# Editing a nanobody against a Nudix hydrolase domain

The target was a Nudix hydrolase domain-containing protein from the Terrabacteria group.

Target sequence: MTKIRPLALGVICRGDDLLVFEGRDHAKGETYHRPLGGGIEFGETAAEALHREFQEELAAELTSVEQIAVLENVFTFEGRPGHEIVFLFTADLIDKAFYERDEVGVVLDDGARVHWLPMADVASGKAILYPDGLADLLAARD

Starting nanobody, numbered sequentially along the chain: EVQLVESGGGLVQAGGSLRLSCVASGIIVSKSIIAWYRQPPGNERDWVATIFRSLTVYADSVKGRFTVSRDNAKNTLYLQMNSLEPEDTATYYCWDKGNKIWGQGTLVTVSS

Structure prediction before any mutation:
């Protein structure tokens, strides 16, 4: 029924902007933002899942992939409990065209808006960034 | 133990300037998300400004008048307040997002 989900997420930066998709939590009435990525499938490493998810979601190839943290994420989403172990990576997109536009695209399988989120909006409270602790981790790294 | 200690508040005439300090211990200011809030008498705390790495962001009500800076050697955050107005009268607090810790506050009173 409930399970702990292993997740791989990719932090892609354009200066002080972060590549995110936009999502909705209807129970909370909130718009939120999260880095792209997804569940680690049986037989994959976290890095392999990251590459696969970026290809599936954005048709994008990654370079400079580096694991920077593992986060434990216990939360409520859509009024239901969630529990994730998040393997967090930094990476770059090979195709530089992605960096040259503010509206990057949509997630290919569900249409979620993909864009560059200014970290100033996270700092001011204008934008919600998940998972919890991500902004604090980025602040600590220089 | 994380501590934040604000200082530099006082009585100032409208149009004047004041610099507040927030001395931190138990965290490294340059690696933290730290914000200034203020609580006007009889009101809720309002966000004023946040510093995050090289970014500084401000509430619309204080843009152009207030500046956040830090001194990493002293592990201290500053709030420079210029062109003060009576509406800026409040107790000013610094807040560390990561540990969810408030300082004790410093009172600023702006007289007309």
């Amino acid at each position: 029924m409930t399970k702990i989900r292993p997740l791989a997420l990719g932090v892609i930066c354009r200066g002080d902007d972060l590549l995110v998709f936009e999502g909705r939590d209807h129970a909370k009435g909130e718009t939120y933002h999260r880095p792209l990525g997804g569940g680690i499938e049986f037989g994959e490493t976290a890095a392999e899942a990251l590459h696969r998810e970026f290809q599936e979601e954005l048709a994008a190839e990654l370079t400079s992939v580096e694991q920077i943290a593992v986060l434990e994420n216990v939360f409520t989403f859509e009024g239901r409990p969630g529990h994730e172990i998040v393997f967090l990576f930094t990476a770059d997109l090979i195709d530089k065209a992605f960096y040259e536009r503010d509206e990057v695209g949509v997630v290919l399988d569900d249409g979620a808006r993909v864009h560059w989120l200014p970290m100033a909006d996270v700092a001011s409270g204008k934008a919600i960034l998940y998972p919890d602790g991500l902004a604090d981790l980025l602040a600590a790294r220089d | 133990e994380v501590q934040l200690v604000e200082s530099g508040g006082g009585l100032v005439q409208a149009g004047g300037s004041l610099r507040l300090s927030c001395v931190a211990s138990g965290i490294i200011v340059s690696k933290s998300i730290i914000a200034w809030y203020r609580q006007p008498p009889g009101n809720e705390r309002d966000w004023v400004a946040t510093i995050f790495r090289s970014l500084t962001v401000y509430a619309d009500s204080v843009k152009g008048r207030f500046t956040v800076s830090r001194d990493n050697a002293k592990n201290t955050l500053y709030l420079q307040m210029n062109s003060l107005e009576p509406e800026d009268t409040a107790t000013y607090y610094c807040w560390d997002k990561g540990n969810k810790i408030w300082g004790q506050g410093t009172l600023v009173t702006v007289s007309s």

All structures and binding effects here were computed, and however plausible, none was measured.

## 1. I33→Q/L55→Y

With I33→Q/L55→Y, the binder was predicted to grip far worse than the starting design, which remained the current lead. I33 in CDR1 had rested against the target's A135, D136 and A139, and L55 in CDR2 against its D16, M119 and A120. The mutant could not be placed reliably. A polar amide or a bulky ring may have suited these largely nonpolar patches poorly.

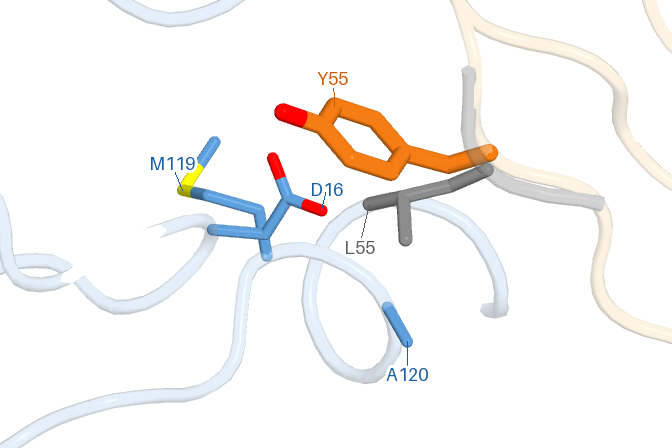
L55→Y overlaid on the earlier pose near target D16, M119 and A120, with the old side chain gray, the new one orange and target residues blue. Here and below, any dashes link polar atoms that lie close in one sampled model; only those that persist from model to model count as bonds in the text.

## 2. F52→L/L55→V

The short version for F52→L/L55→V: no real change in predicted binding, so the lead stayed. In CDR2, L52 kept phenylalanine's contact with target M119 but traded A139 for A123, while V55 held D16 and A120 and lost M119. Binder R53 gained contact with target L138, and binder S54 hydrogen-bonded to D16. These gains may have offset the losses.

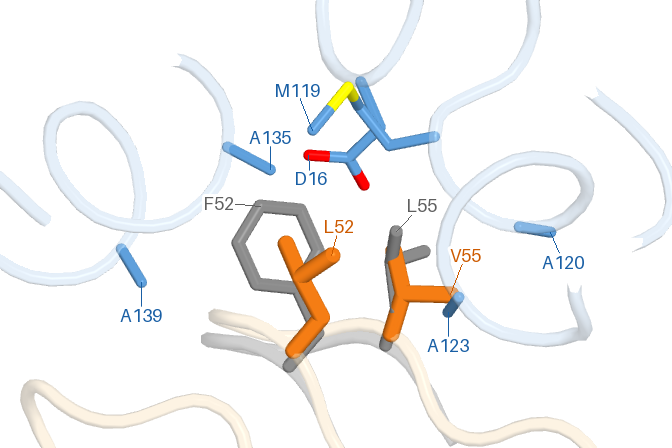
F52→L/L55→V beside target D16, M119, A120, A123, A135 and A139.

## 3. T50→Y/R53→K

Against the current lead, T50→Y/R53→K fell far behind in predicted binding, and no dependable complex emerged. In CDR2, T50 had touched target A123 and hydrogen-bonded to its backbone. Binder R53 had bonded to the target's L138 backbone and lain against A139 and D142. Tyrosine needs more room than threonine, and lysine offers fewer hydrogen bonds than arginine, so either could have been responsible.

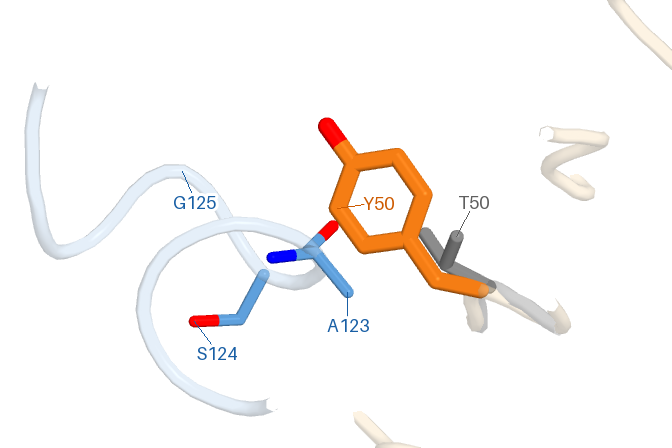
T50→Y overlaid on the earlier pose near target A123, S124 and G125.

## 4. S54→T/K97→S

With S54→T/K97→S, the modelled grip improved, and this mutant became the current lead. In CDR3, serine replaced lysine's salt bridge to target D136 with a hydrogen bond, while CDR2 position 54 only grazed D16 before and after. Binder K31 gained a backbone-to-backbone bond with target A140, and binder I33 lost A139. Shortening the lysine may have let the binder settle differently, though neither edit was tested alone.

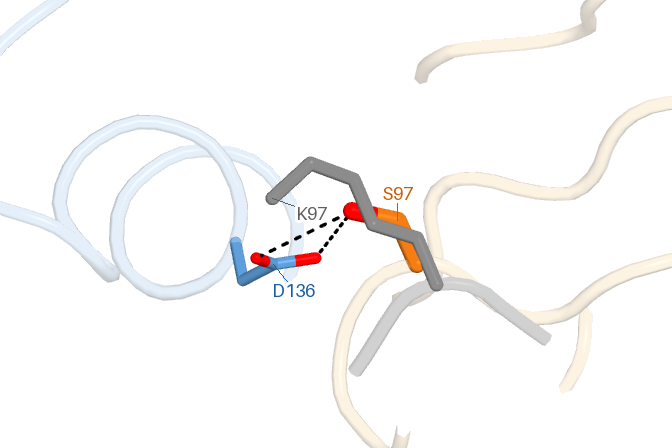
K97→S beside target D136.

## 5. F52→W/S97→K

The short version for F52→W/S97→K: weaker predicted binding, so both edits were dropped. Tryptophan added target V122, A123 and A135 to the M119 and A139 contacts, and lysine restored the D136 salt bridge. Binder I33 regained A139, and binder R53 bonded to the target's L138 backbone. These richer contacts did not explain the decline.

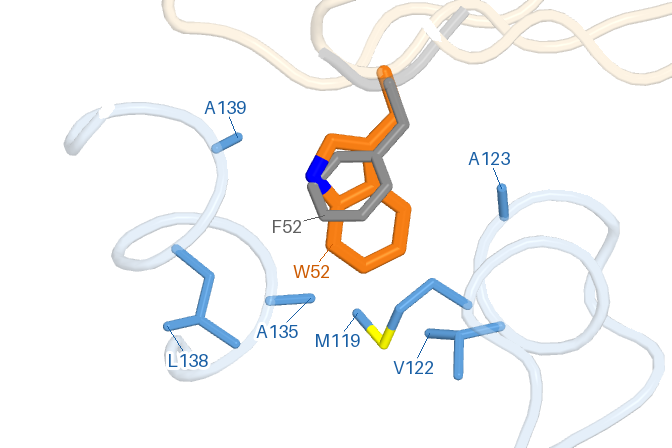
F52→W among target M119, V122, A123, A135, L138 and A139.

## 6. S32→Y

Set against the lead, S32→Y was predicted to do far worse. The small CDR1 serine had only brushed target A139, and with tyrosine the binder found no convincing placement. The ring may have crowded the target helix or disturbed the binder's own loop. A light contact did not necessarily mean spare room.

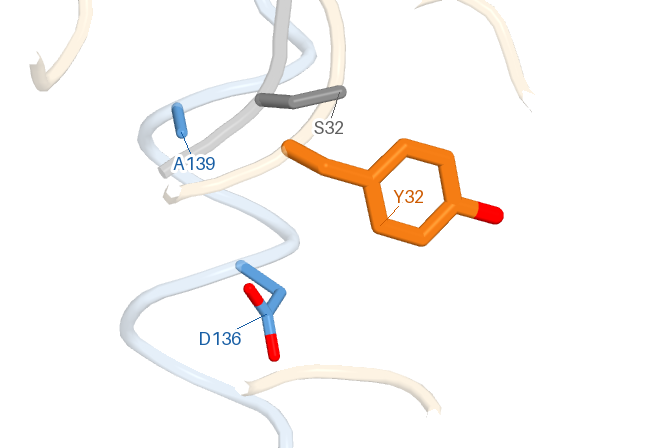
S32→Y near target D136 and A139.

## 7. T50→H

With T50→H, the computed grip was far weaker and the binding position uncertain. Threonine had supplied both a close contact with target A123 and a hydrogen bond to its backbone. Histidine can also form hydrogen bonds, but its ring, like tyrosine's, was probably too large here.

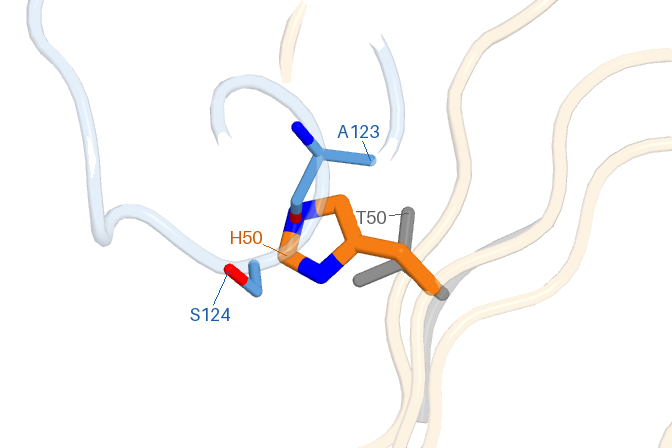
T50→H overlaid on the earlier pose near target A123 and S124.

## 8. L55→R

The short version for L55→R: much poorer predicted binding, with no trustworthy complex. Leucine had covered the target's M119 and A120. Although acidic D16 lay nearby on the target, a long, charged side chain seemed a poor replacement on this nonpolar patch.

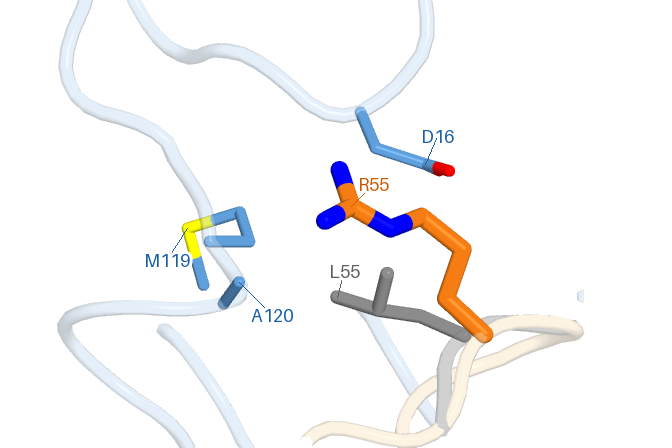
L55→R overlaid on the earlier pose near target D16, M119 and A120.

## 9. I33→V/R53→D

Compared with the current lead, I33→V/R53→D was expected to bind far worse, and its placement was unresolved. I33 had contacted target A135 and D136, and R53 target A139 and D142. Aspartate could have been repelled by D142, while valine could have left a gap against the helix. Their effects could not be separated.

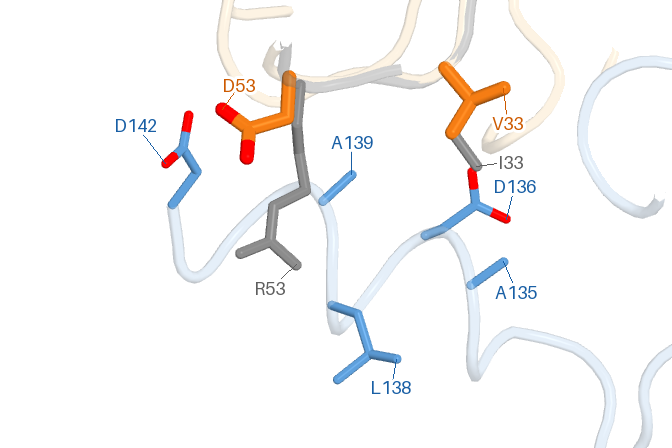
I33→V/R53→D overlaid on the earlier pose near target A135, D136, L138, A139 and D142.

## 10. F52→Y

With F52→Y, the binder was predicted to hold the target better, and the edit joined the current lead. Tyrosine lay against target M119 and A139, just as phenylalanine had. It kept the ring and added a hydroxyl, but no new contact accounted for the gain.

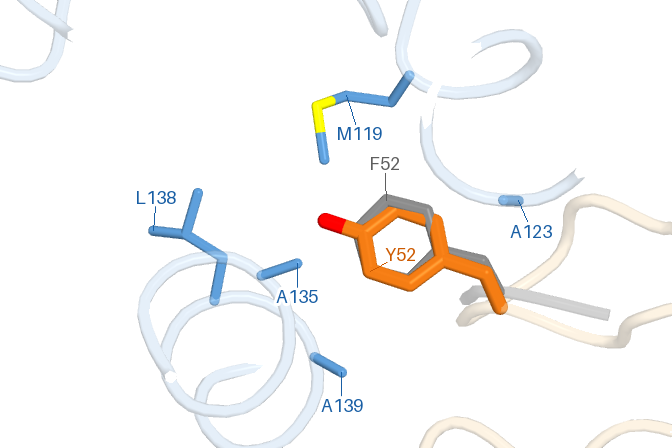
F52→Y among target M119, A123, A135, L138 and A139.

## 11. R53→F/L55→F

The short version for R53→F/L55→F: a large drop in predicted binding, without a reliable placement. In the lead, R53 touched target A139 and formed a salt bridge with D142, while L55 met target M119 and A120. Phenylalanine could not make that salt bridge, and a ring at 55 may have been too bulky.

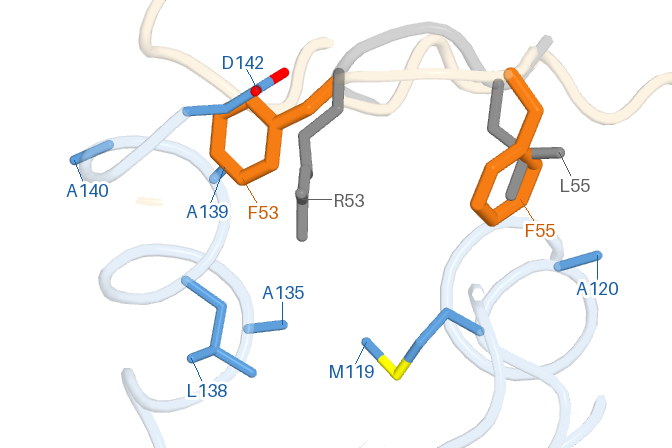
R53→F/L55→F overlaid on the earlier pose near target M119, A120, A135, L138, A139, A140 and D142.

## 12. Y52→W/S97→T

Next to the lead, Y52→W/S97→T was predicted to perform far worse, and no clear binding arrangement appeared. Y52 had spanned target M119 and A139, and S97 had hydrogen-bonded to target D136. Threonine keeps the hydroxyl but adds a methyl group, and tryptophan enlarges the ring, so crowding at either site was possible.

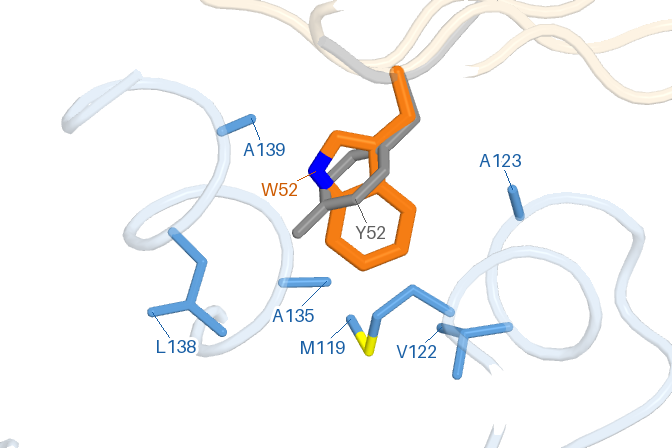
Y52→W among target M119, V122, A123, A135, L138 and A139.

## 13. S30→W/T50→P

With S30→W/T50→P, the modelled grip was much weaker and the complex poorly defined. S30 in CDR1 had only skimmed target A139, whereas T50 had touched and hydrogen-bonded to target A123. Tryptophan added considerable bulk, and proline removed the hydroxyl and could have distorted the binder's backbone.

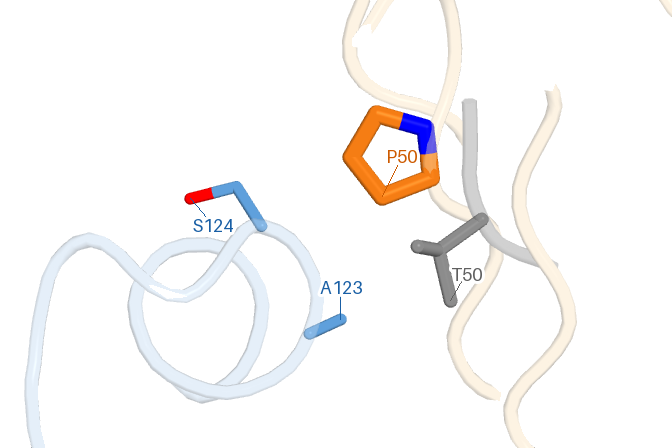
T50→P near target A123 and S124.

## 14. T50→L

The short version for T50→L: far weaker predicted binding, with no credible placement. Leucine is larger than threonine and cannot make its side-chain hydrogen bond. Since polar rings had fared no better, the space beside target A123 seemed to call for threonine's compact shape.

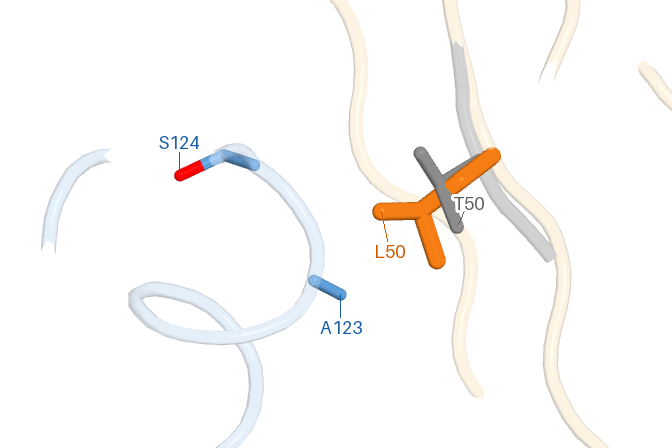
T50→L overlaid on the earlier pose near target A123 and S124.

## 15. G98→A

Against the current lead, G98→A came out ahead in predicted binding and was carried forward. This CDR3 position kept its backbone hydrogen bond to target D136, and alanine now also nestled against that residue. The methyl group probably filled a small gap and may have steadied the loop.

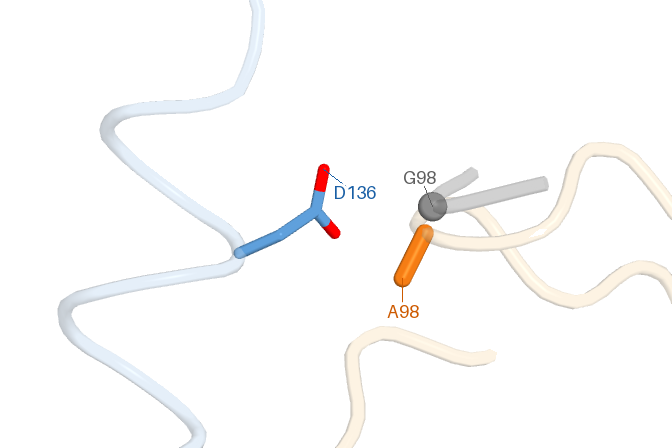
G98→A beside target D136.

## 16. Y52→N/S97→K

With Y52→N/S97→K, the binder was expected to grip far worse and could not be positioned with confidence. Asparagine removed the ring that had covered target M119 and A139, and lysine replaced the serine bonded to target D136. Lost nonpolar contact and a poorer fit at D136 were both plausible causes.

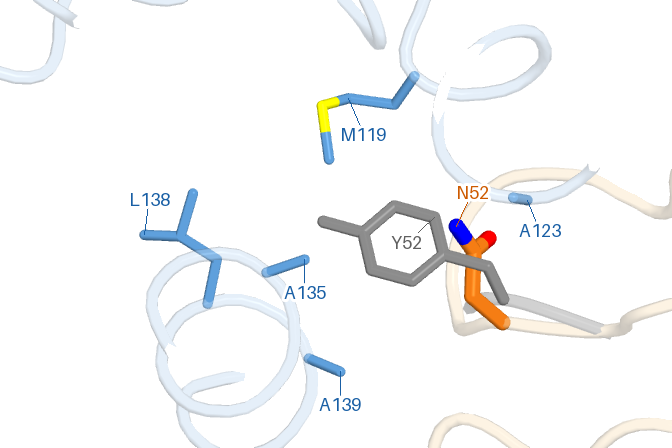
Y52→N overlaid on the earlier pose near target M119, A123, A135, L138 and A139.

## 17. T56→P/V57→S

The short version for T56→P/V57→S: better predicted binding, making this the current lead. CDR2 position 56 had no lasting target contact before or after. V57 had lain against target A120, A123 and S124, whereas serine only grazed A120 and S124. Binder I33 and Y52 both gained target A123, and Y52 also reached D16.

Meanwhile, binder I33 lost target D136, and the hydrogen bonds from binder K31 to A140 and T50 to A123 disappeared. A stiffer backbone at 56, a smaller side chain at 57, or both may have reseated the binder.

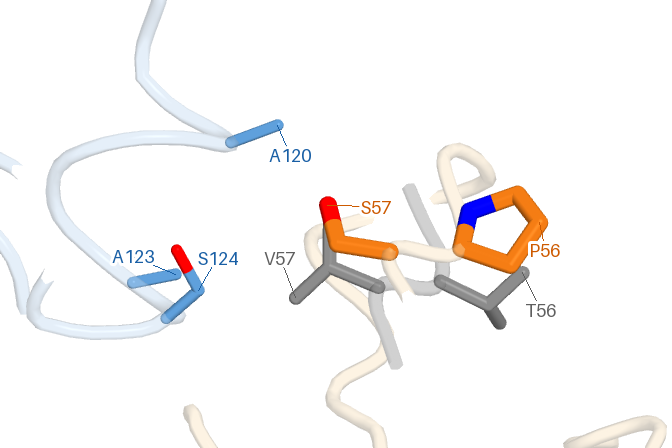
T56→P/V57→S near target A120, A123 and S124.

## 18. S97→L

Compared with the lead, S97→L was predicted to bind far worse and was discarded. Leucine gave up the hydrogen bond to target D136 and made only faint contact with A135. Binder R53 gained target A139, while binder L55 lost D16. A larger, nonpolar side chain apparently suited the aspartate poorly.

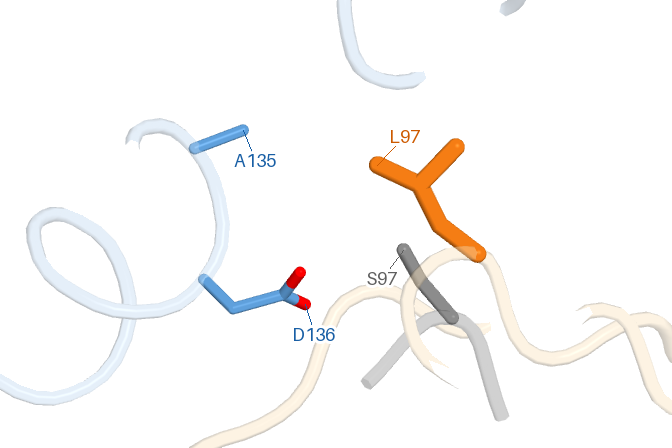
S97→L near target A135 and D136.

## What this target wants from a binder

The best design was mutant 17, carrying F52→Y/S54→T/T56→P/V57→S/K97→S/G98→A. It was predicted to bind far better than the start, with moderate confidence in its interface.

Final sequence: EVQLVESGGGLVQAGGSLRLSCVASGIIVSKSIIAWYRQPPGNERDWVATIYRTLPSYADSVKGRFTVSRDNAKNTLYLQMNSLEPEDTATYYCWDSANKIWGQGTLVTVSS

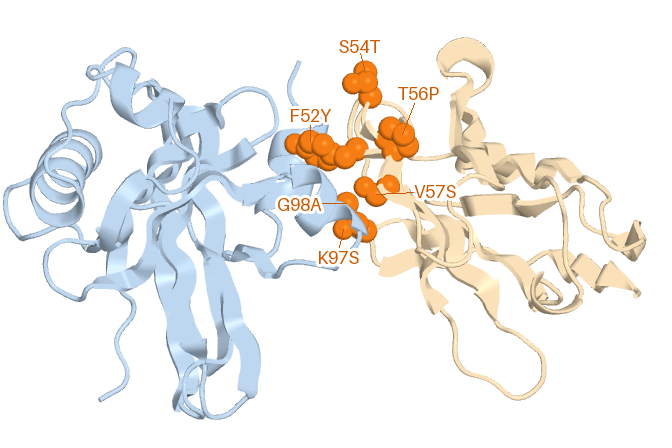
The final complex, with the target pale blue, the binder pale orange and side chains that differ from the start as orange spheres.

The predictions favored moderately sized side chains on the target's alanine-rich helices. Binder I33 covered A123, A135 and A139, and Y52 met D16, M119, A123 and A139. Compact T50 sat against target A123, even without its hydrogen bond, and framework W47 against target S124. L55 ended up beside target D16, and valine was tolerated there when paired with F52→L. Proline at 56 and serine at 57 were favored as a pair.

The target's acidic residues appeared to want different partners. D16 and D142, both in loops, formed salt bridges with binder R53 and K31 respectively. R53 also bonded to the target backbone at L138 and R141, and K31 touched A140. At the helical D136, the predictions favored small residues: hydrogen-bonding S97 and close-fitting A98.

Single edits argued against tyrosine at binder position 32, histidine or leucine at 50, arginine at 55 and leucine at 97. Paired edits gave less certain warnings against replacing I33 or R53, putting tryptophan or asparagine at 52, placing rings at 55 and restoring lysine at 97. Overall, the predictions favored a close fit over added bulk.